Shaping a minibinder for a thioredoxin family protein

A tyrosine stands out on one helix of the target, a thioredoxin family protein from Ignavibacteriales, in a site that mixes nonpolar and charged side chains. Every structure and binding outcome here is computed rather than measured.

Target sequence: MEENVKLALAGKSVSFDEFLNNAENKVENTWTGDQDLLDYTKLNIQRMKRIIKTYTPSAEILDAMKRIRDKQTWMVITEDWCGDSAQNLPFISKIADLNGSVSLRIIERDRNLDIMDMYLTSGARSIPKLIAFDKEGNELFQWGARPASAAELMKNMREQGLKKEEMIEKLHFWYAKNKGADLEKEFITLLSK

Starting binder, 63 residues: MSKKEVVINFFFAVLAMLYDMYFDSGGDPKVKEKIDEVKRMMEEFKKNPNPDYKEIKRILLGF

Backbone model:
């Protein structure tokens, strides 16, 4: 684990509950700042809360998480205005909670670009990005920014020349239909290695 | 990002939530009606050269 990652986890990281609470406080108490990003954050809060309320982890992901014997740190690089984060992070949080040896720690991308640039997705600063570390700080796996099927859908639509708005709509429809099923399958695979 | 782009993104955020409700409810026709209404509003918004951005965002946040 690089020194800048250690320092960020110790001094800049928050839990998912803190992340959500900080986002709520930002929306409720800020009367200045970038109003467009605050409006995104408001809708993302609603989405994350809905997923937390409605998602029940499968027996398969429960079994996979039970096999974790030693401490792991799951670092997620993200922002509260990010739509893909609102779609994926609440599932990841509930999965992490299945085993008390797993600690989910969230850091902001835009305040930690040196770390973001260590964990690019196809050369891009795509979020959410998860990096799992063992108790000794060795990398176990990476995940993000989307389930593979969602990423393939976006790639295909881009190659077909679809407008950005149409691509975004179809991605949200895909997430609503998938309900975290592909994310679970990918985590089960990553955890079996 | 332009004001028009911001409001289009709000339309998509509302549609995302309605899609979740639609699938969670097993295809509730009342939710389908809201989806169709939001889509109609988005098309009318795109055609309007002088939209009332604050009013549209207010209506969208009430869904």
């Amino acid at each position: 684990m690089e020194e800048n990652v250690k320092l960020a986890l110790a001094g800049k990281s928050v839990s998912f509950d803190e992340f959500l609470n900080n986002a709520e406080n930002k929306v409720e108490n800020t009367w200045t700042g970038d109003q467009d990003l605050l409006d995104y954050t408001k809708l993302n809060i609603q989405r994350m809360k809905r997923i937390i309320k409605t998602y029940t982890p499968s027996a398969e992901i429960l079994d996979a998480m039970k096999r974790i014997r030693d401490k792991q740190t799951w670092m997620v690089i993200t922002e509260d205005w990010c739509g893909d984060s609102a779609q994926n992070l609440p599932f990841i949080s509930k999965i992490a909670d299945l085993n008390g040896s797993v600690s989910l720690r969230i850091i902001e991308r835009d305040r930690n670009l040196d770390i973001m640039d260590m964990y690019l997705t196809s050369g891009a600063r795509s979020i959410p990005k998860l990096i799992a570390f063992d108790k000794e700080g060795n990398e176990l796996f990476q995940w993000g920014a989307r389930p593979a099927s969602a990423a393939e859908l976006m790639k295909n639509m881009r190659e077909q020349g679809l407008k950005k708005e149409e691509m975004i709509e179809k991605l949200h429809f895909w997430y609503a239909k998938n309900k975290g099923a592909d994310l679970e399958k990918e985590f089960i695979t990553l955890l079996s290695k | 990002m332009s004001k028009k782009e911001v409001v289009i993104n709000f339309f998509f955020a509302v549609l995302a939530m309605l899609y979740d409700m639609y699938f969670d409810s097993g295809g509730d026709p009342k939710v389908k009606e809201k989806i169709d209404e939001v889509k109609r509003m988005m098309e009318e918004f795109k055609k309007n050269p002088n939209p009332d951005y604050k009013e549209i965002k207010r209506i969208l946040l009430g869904f």

The binder's first helix lies between two target stretches, one bearing Asp36, Tyr40, Leu43 and Arg47, the other Glu165, Glu169, His172 and Phe173. Its other helices contribute lysines. Every replacement is made in the baseline, the best binder so far.

Would Val6Phe, Phe10Tyr and Tyr19His together help or hurt the interaction?

Prediction: Hurt, severely. In the baseline, these positions touch target Asp36, Asp39 and Leu43, and Glu169 and Phe173, respectively. The variant cannot be placed reliably, so the cause is unclear. The starting design stays.

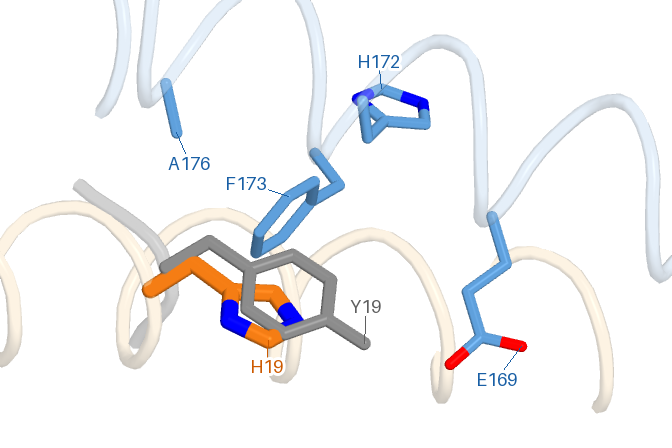
Tyr19His near target Glu169, His172 and Phe173, with the old side chain gray, the new orange and target residues blue. Throughout, dashed lines are the polar contacts of just the one model drawn; only those that persist from model to model count as bonds in the text.

True or false: compared with the baseline, Asp20Val changes binding very little.

Prediction: True. Aspartate only grazes the target, whereas valine rests against target Arg50 and Ala176. Binder Met17 gains contact with target Arg47 while binder Met21 leaves Arg50, perhaps an even trade. The baseline stands.

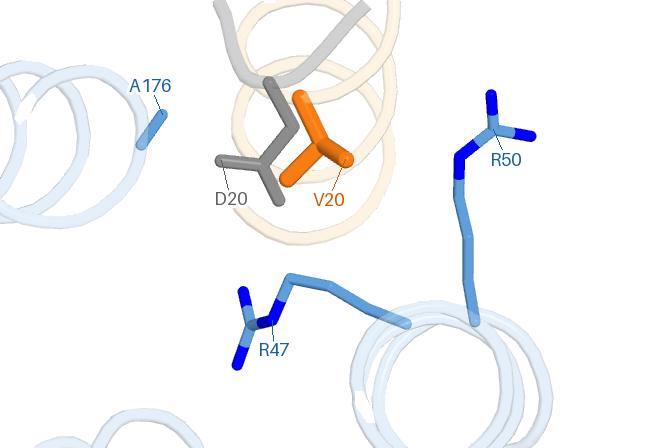
Asp20Val beside target Arg47, Arg50 and Ala176.

Is the Lys3Arg variant expected to keep, gain or lose binding?

Prediction: Likely to gain binding. Lysine has no steady partner at this end of the first helix, but arginine forms a salt bridge with target Asp36, probably because its broad guanidinium group pairs readily with a carboxylate. Binder Ala13 and Ala16 also pick up target Tyr40 and Arg47, respectively. Arg3 joins the baseline.

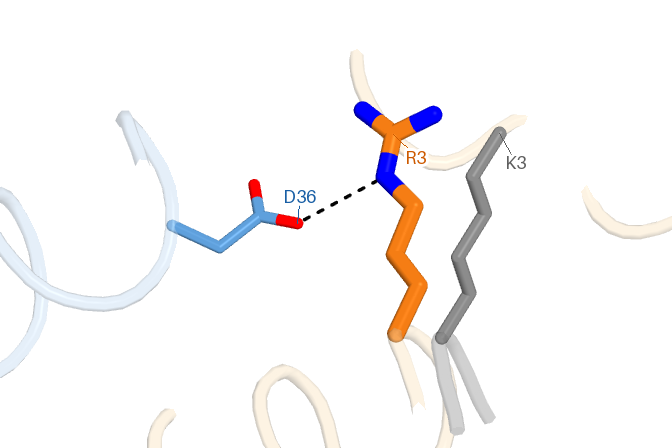
Lys3Arg beside target Asp36.

Would Arg3Val, Ala13Asp and Tyr19Arg help or hurt?

Prediction: Hurt greatly, so none is kept. No dependable arrangement emerges. Valine cannot form the salt bridge to target Asp36, aspartate would put charge against target Tyr40 and Leu43, and arginine removes the ring beside target Phe173. Any of these could contribute.

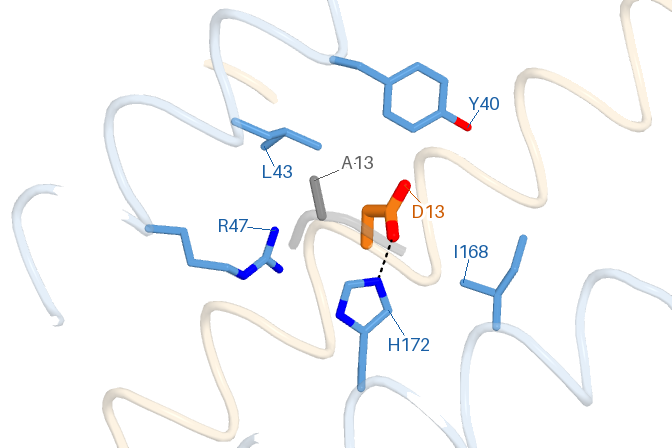
Ala13Asp among target Tyr40, Leu43, Arg47, Ile168 and His172.

True or false: Tyr19Phe makes little difference to binding.

Prediction: False; binding improves greatly. The ring still meets target Glu169, His172 and Phe173, although the hydrogen bond to Glu169 disappears. Binder Lys46 also reaches target Glu165. Possibly the hydroxyl costs more to pull from water than its bond repays. Phe19 is carried forward.

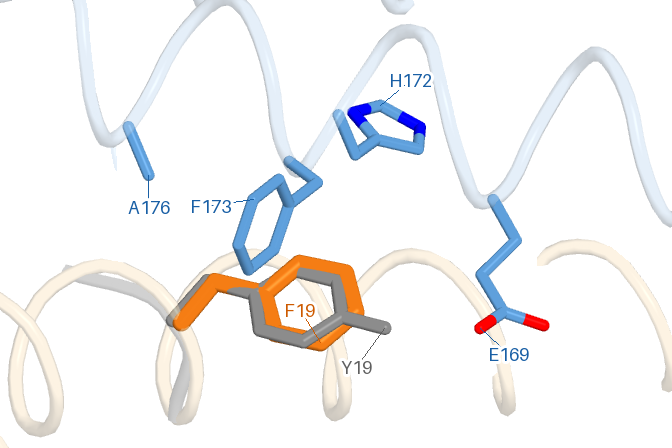
Tyr19Phe beside target Glu169, His172 and Phe173.

Should a variant with Phe19Tyr, Asp24Trp and Lys57His keep, gain or lose binding?

Prediction: Likely to lose much of it. The less favored hydroxyl returns, and two charges go: binder Asp24 pairs with target Arg50 and Lys179, and binder Lys57 with target Asp36 and Asp39. The variant's own contacts are too uncertain to read, and the baseline holds.

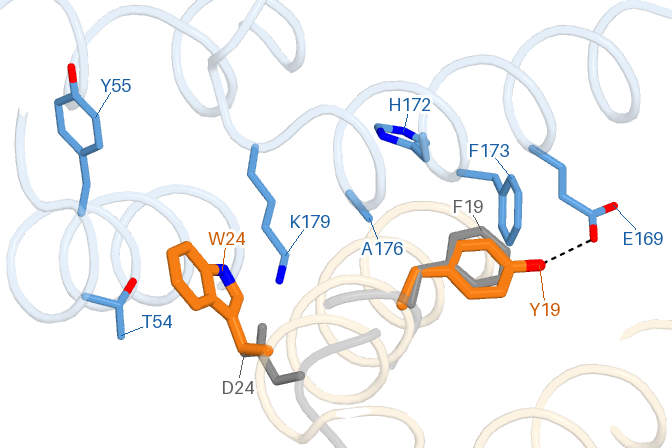
Phe19Tyr and Asp24Trp with target Thr54, Glu169, Phe173 and Lys179.

Would Asn9Leu, Met17Asn and Met21Glu help or hurt the interaction?

Prediction: Help. Leucine gives target Tyr40 a nonpolar neighbor in place of an amide. Where the methionines hardly reach the target, asparagine hydrogen-bonds to its Arg47 and glutamate leans on its Arg50. The binder's backbone gains hydrogen bonds from Ala13 to target Arg47 and from Phe23 to target Lys179. All three enter the baseline, though none can be credited alone.

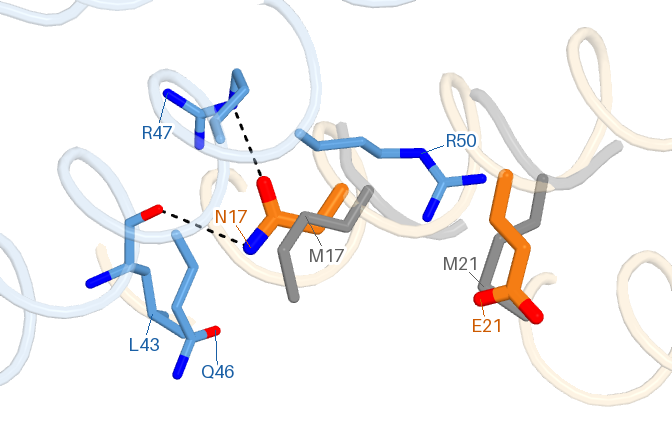
Met17Asn and Met21Glu near target Leu43, Gln46, Arg47 and Arg50.

True or false: Val6Ile, Ala13Ile and Phe19Thr leave binding much as it is.

Prediction: False; binding deteriorates sharply. The isoleucines add bulk at positions facing target Asp36, Tyr40 and Leu43, while threonine removes the ring beside target His172 and Phe173. Crowding or lost packing could be responsible, but no trustworthy complex shows which. None is adopted.

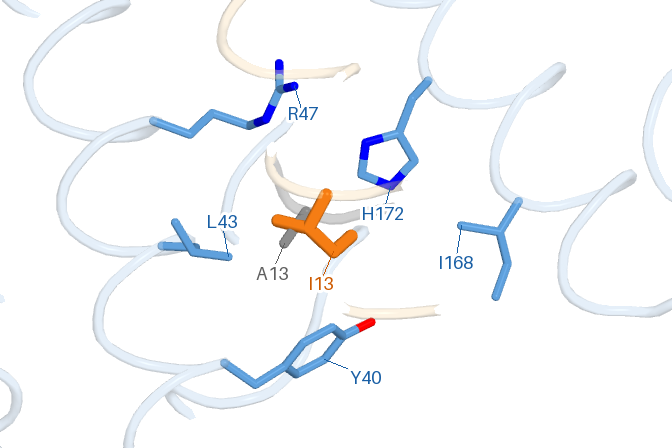
Ala13Ile among target Tyr40, Leu43, Arg47, Ile168 and His172.

Is Phe12Leu expected to keep, gain or lose binding?

Prediction: Likely to gain binding. Leucine touches the same target residues as the ring: Glu165, Ile168 and Glu169. Binder Leu15 now reaches Glu169 too, while binder Ile8 and Glu21 draw away from target Glu165 and Arg50. The smaller side chain may let the helix settle better, though the contacts leave this open. Leu12 is kept.

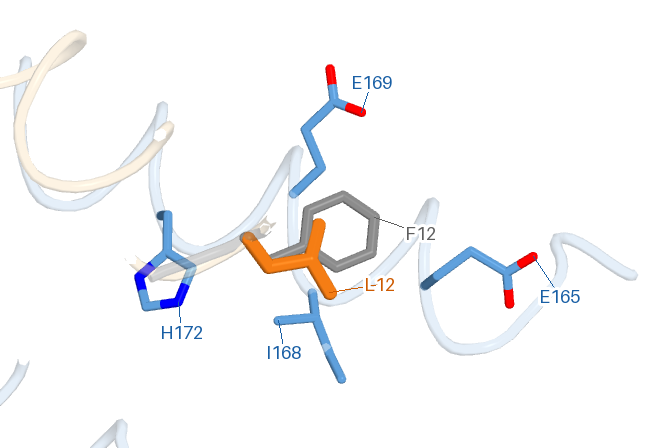
Phe12Leu beside target Glu165, Ile168 and Glu169.

Would Glu21Gln, Lys39Ala and Lys57Asn help or hurt?

Prediction: Hurt. Glutamine gains contact with target Arg50, but alanine drops the second helix's salt bridge to target Glu169. On the third helix, asparagine trades bridges to target Asp36 and Asp39 for a hydrogen bond to Asp36. Lost charge pairing is a plausible cause. The baseline remains.

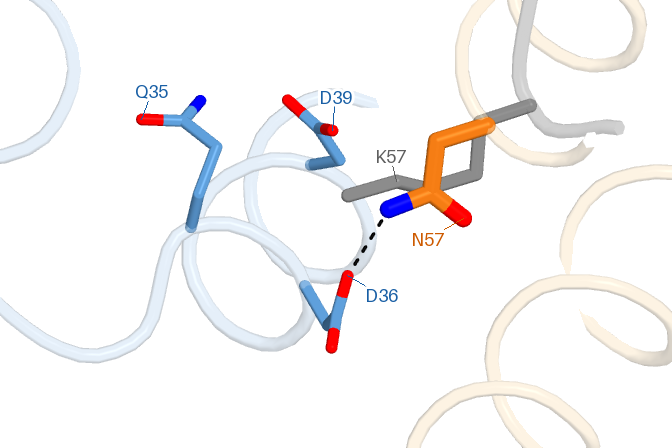
Lys57Asn near target Gln35, Asp36 and Asp39.

True or false: Ala13Ile alone changes binding very little.

Prediction: False; binding deteriorates. Isoleucine still touches target Tyr40 and Leu43, but the position loses its backbone hydrogen bond to target Arg47, which instead engages binder Asp20 and the backbone of binder Ala16. The branched side chain seems to push that arginine into a less favorable arrangement. Alanine stays.

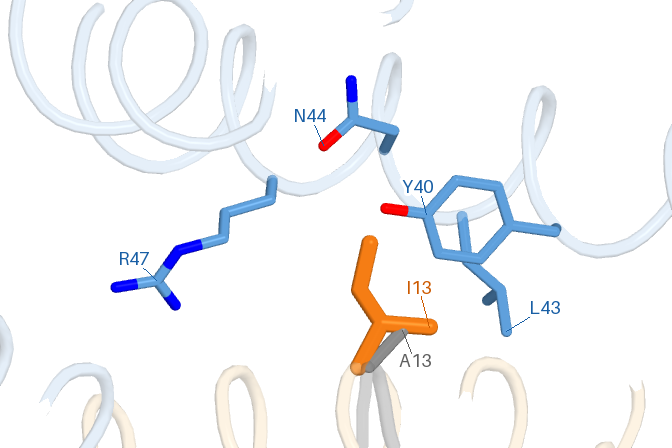
Ala13Ile beside target Tyr40, Leu43, Asn44 and Arg47.

Should Lys39Ala by itself keep, gain or lose binding?

Prediction: Likely to keep it. The salt bridge to target Glu169 vanishes, while binder Asp20 comes against target Arg50. That bridge appears dispensable, which points to Lys57Asn, Glu21Gln or the combination for the earlier decline. The baseline retains its lysine.

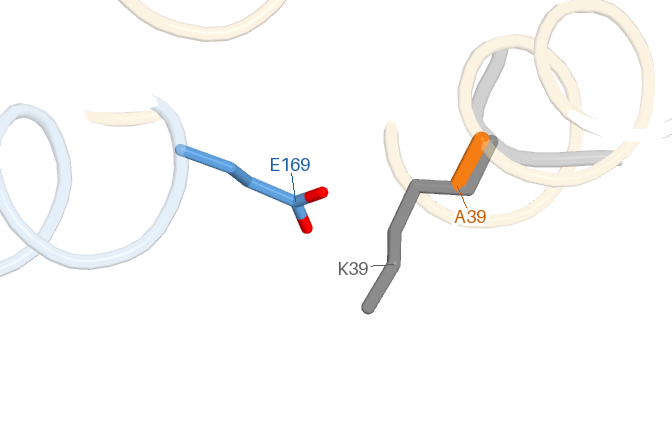
Lys39Ala near target Glu169.

Would Leu9Phe, Asn17Phe and Asp24Leu help or hurt the interaction?

Prediction: Hurt badly, and all are set aside. Both rings widen their contacts, binder Phe9 reaching target Ile168 and binder Phe17 spreading over target Leu43, Gln46, Arg47 and Arg50. Yet Arg47 loses its hydrogen bonds to binder positions 13 and 17, and position 24 loses its salt bridges. The added surface apparently cannot compensate.

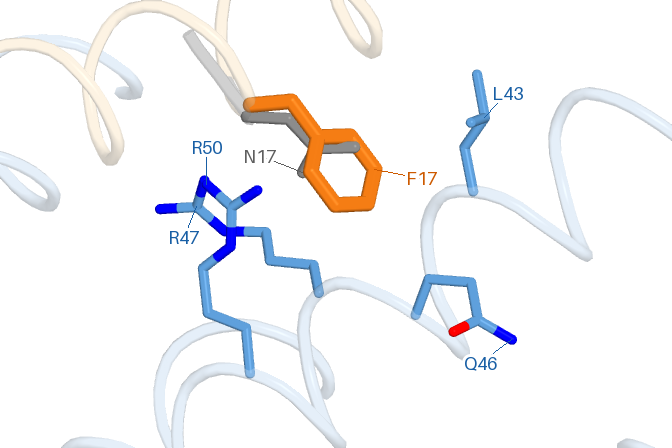
Asn17Phe among target Leu43, Gln46, Arg47 and Arg50.

True or false: Asp24Leu alone has little effect on binding.

Prediction: True. Salt bridges to target Arg50 and Lys179 give way to contact with target Thr54. The preceding loss therefore probably involves one or both phenylalanines. The baseline keeps Asp24.

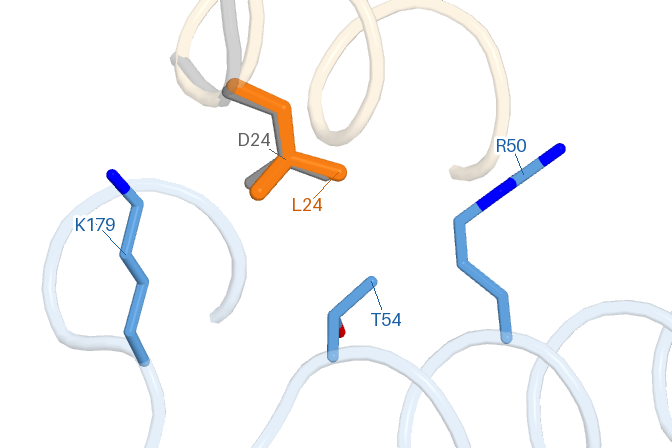
Asp24Leu near target Arg50, Thr54 and Lys179.

Is a variant with Val7Tyr, Val14Tyr and Phe19Trp expected to keep, gain or lose binding?

Prediction: Likely to lose a great deal. The tyrosines engage target Asp36 and Leu43, which the valines merely skim. However, tryptophan holds only target Phe173, giving up Glu169 and His172, and binder Arg3, Leu15 and Ala16 lose packing. The combined bulk may unseat the helix. The baseline is unchanged.

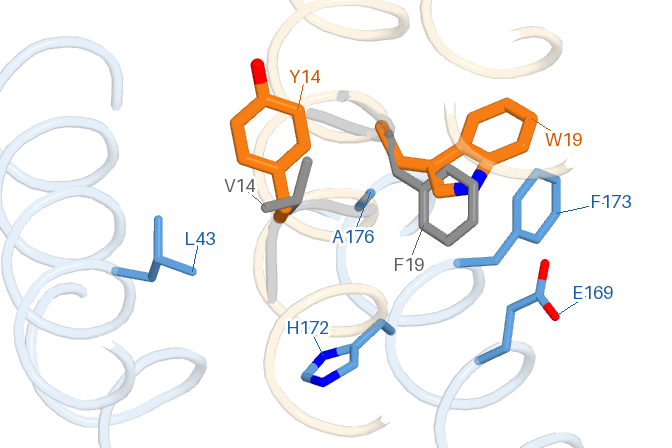
Phe19Trp and Val14Tyr with target Leu43, Glu169, His172 and Phe173.

The best design overall carries Lys3Arg, Asn9Leu, Phe12Leu, Met17Asn, Tyr19Phe and Met21Glu. Its interface is modelled with confidence, and its predicted binding is far better than the starting design's.

Final sequence: MSRKEVVILFFLAVLANLFDEYFDSGGDPKVKEKIDEVKRMMEEFKKNPNPDYKEIKRILLGF

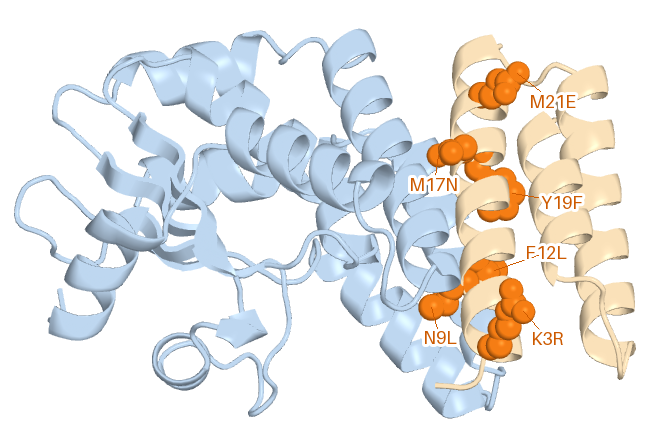
The final complex, with the target pale blue, the binder pale orange and side chains that differ from the start as orange spheres.

What does this target want from a binder?

The predictions favor a first helix with phenylalanine at position 19 against target Glu169, His172 and Phe173, arginine at 3 for target Asp36, leucine at 12 beside target Ile168, and a small alanine at 13 by target Tyr40 and Leu43. Leucine at 9 and an asparagine at 17 that hydrogen-bonds to target Arg47 are favored as a group with glutamate at 21. Binder Phe10 and Phe23 supply further packing, and binder Lys57 may be worth keeping for the target's aspartates, whereas the salt bridges at either binder position 39 or 24 look optional.

The predictions disfavor a hydroxyl on the ring at 19 and bulk at 13. On weaker evidence, from combined replacements, they also discourage charge at 13, other side chains at 19, and extra aromatic rings along the first helix, even when these touch more of the target.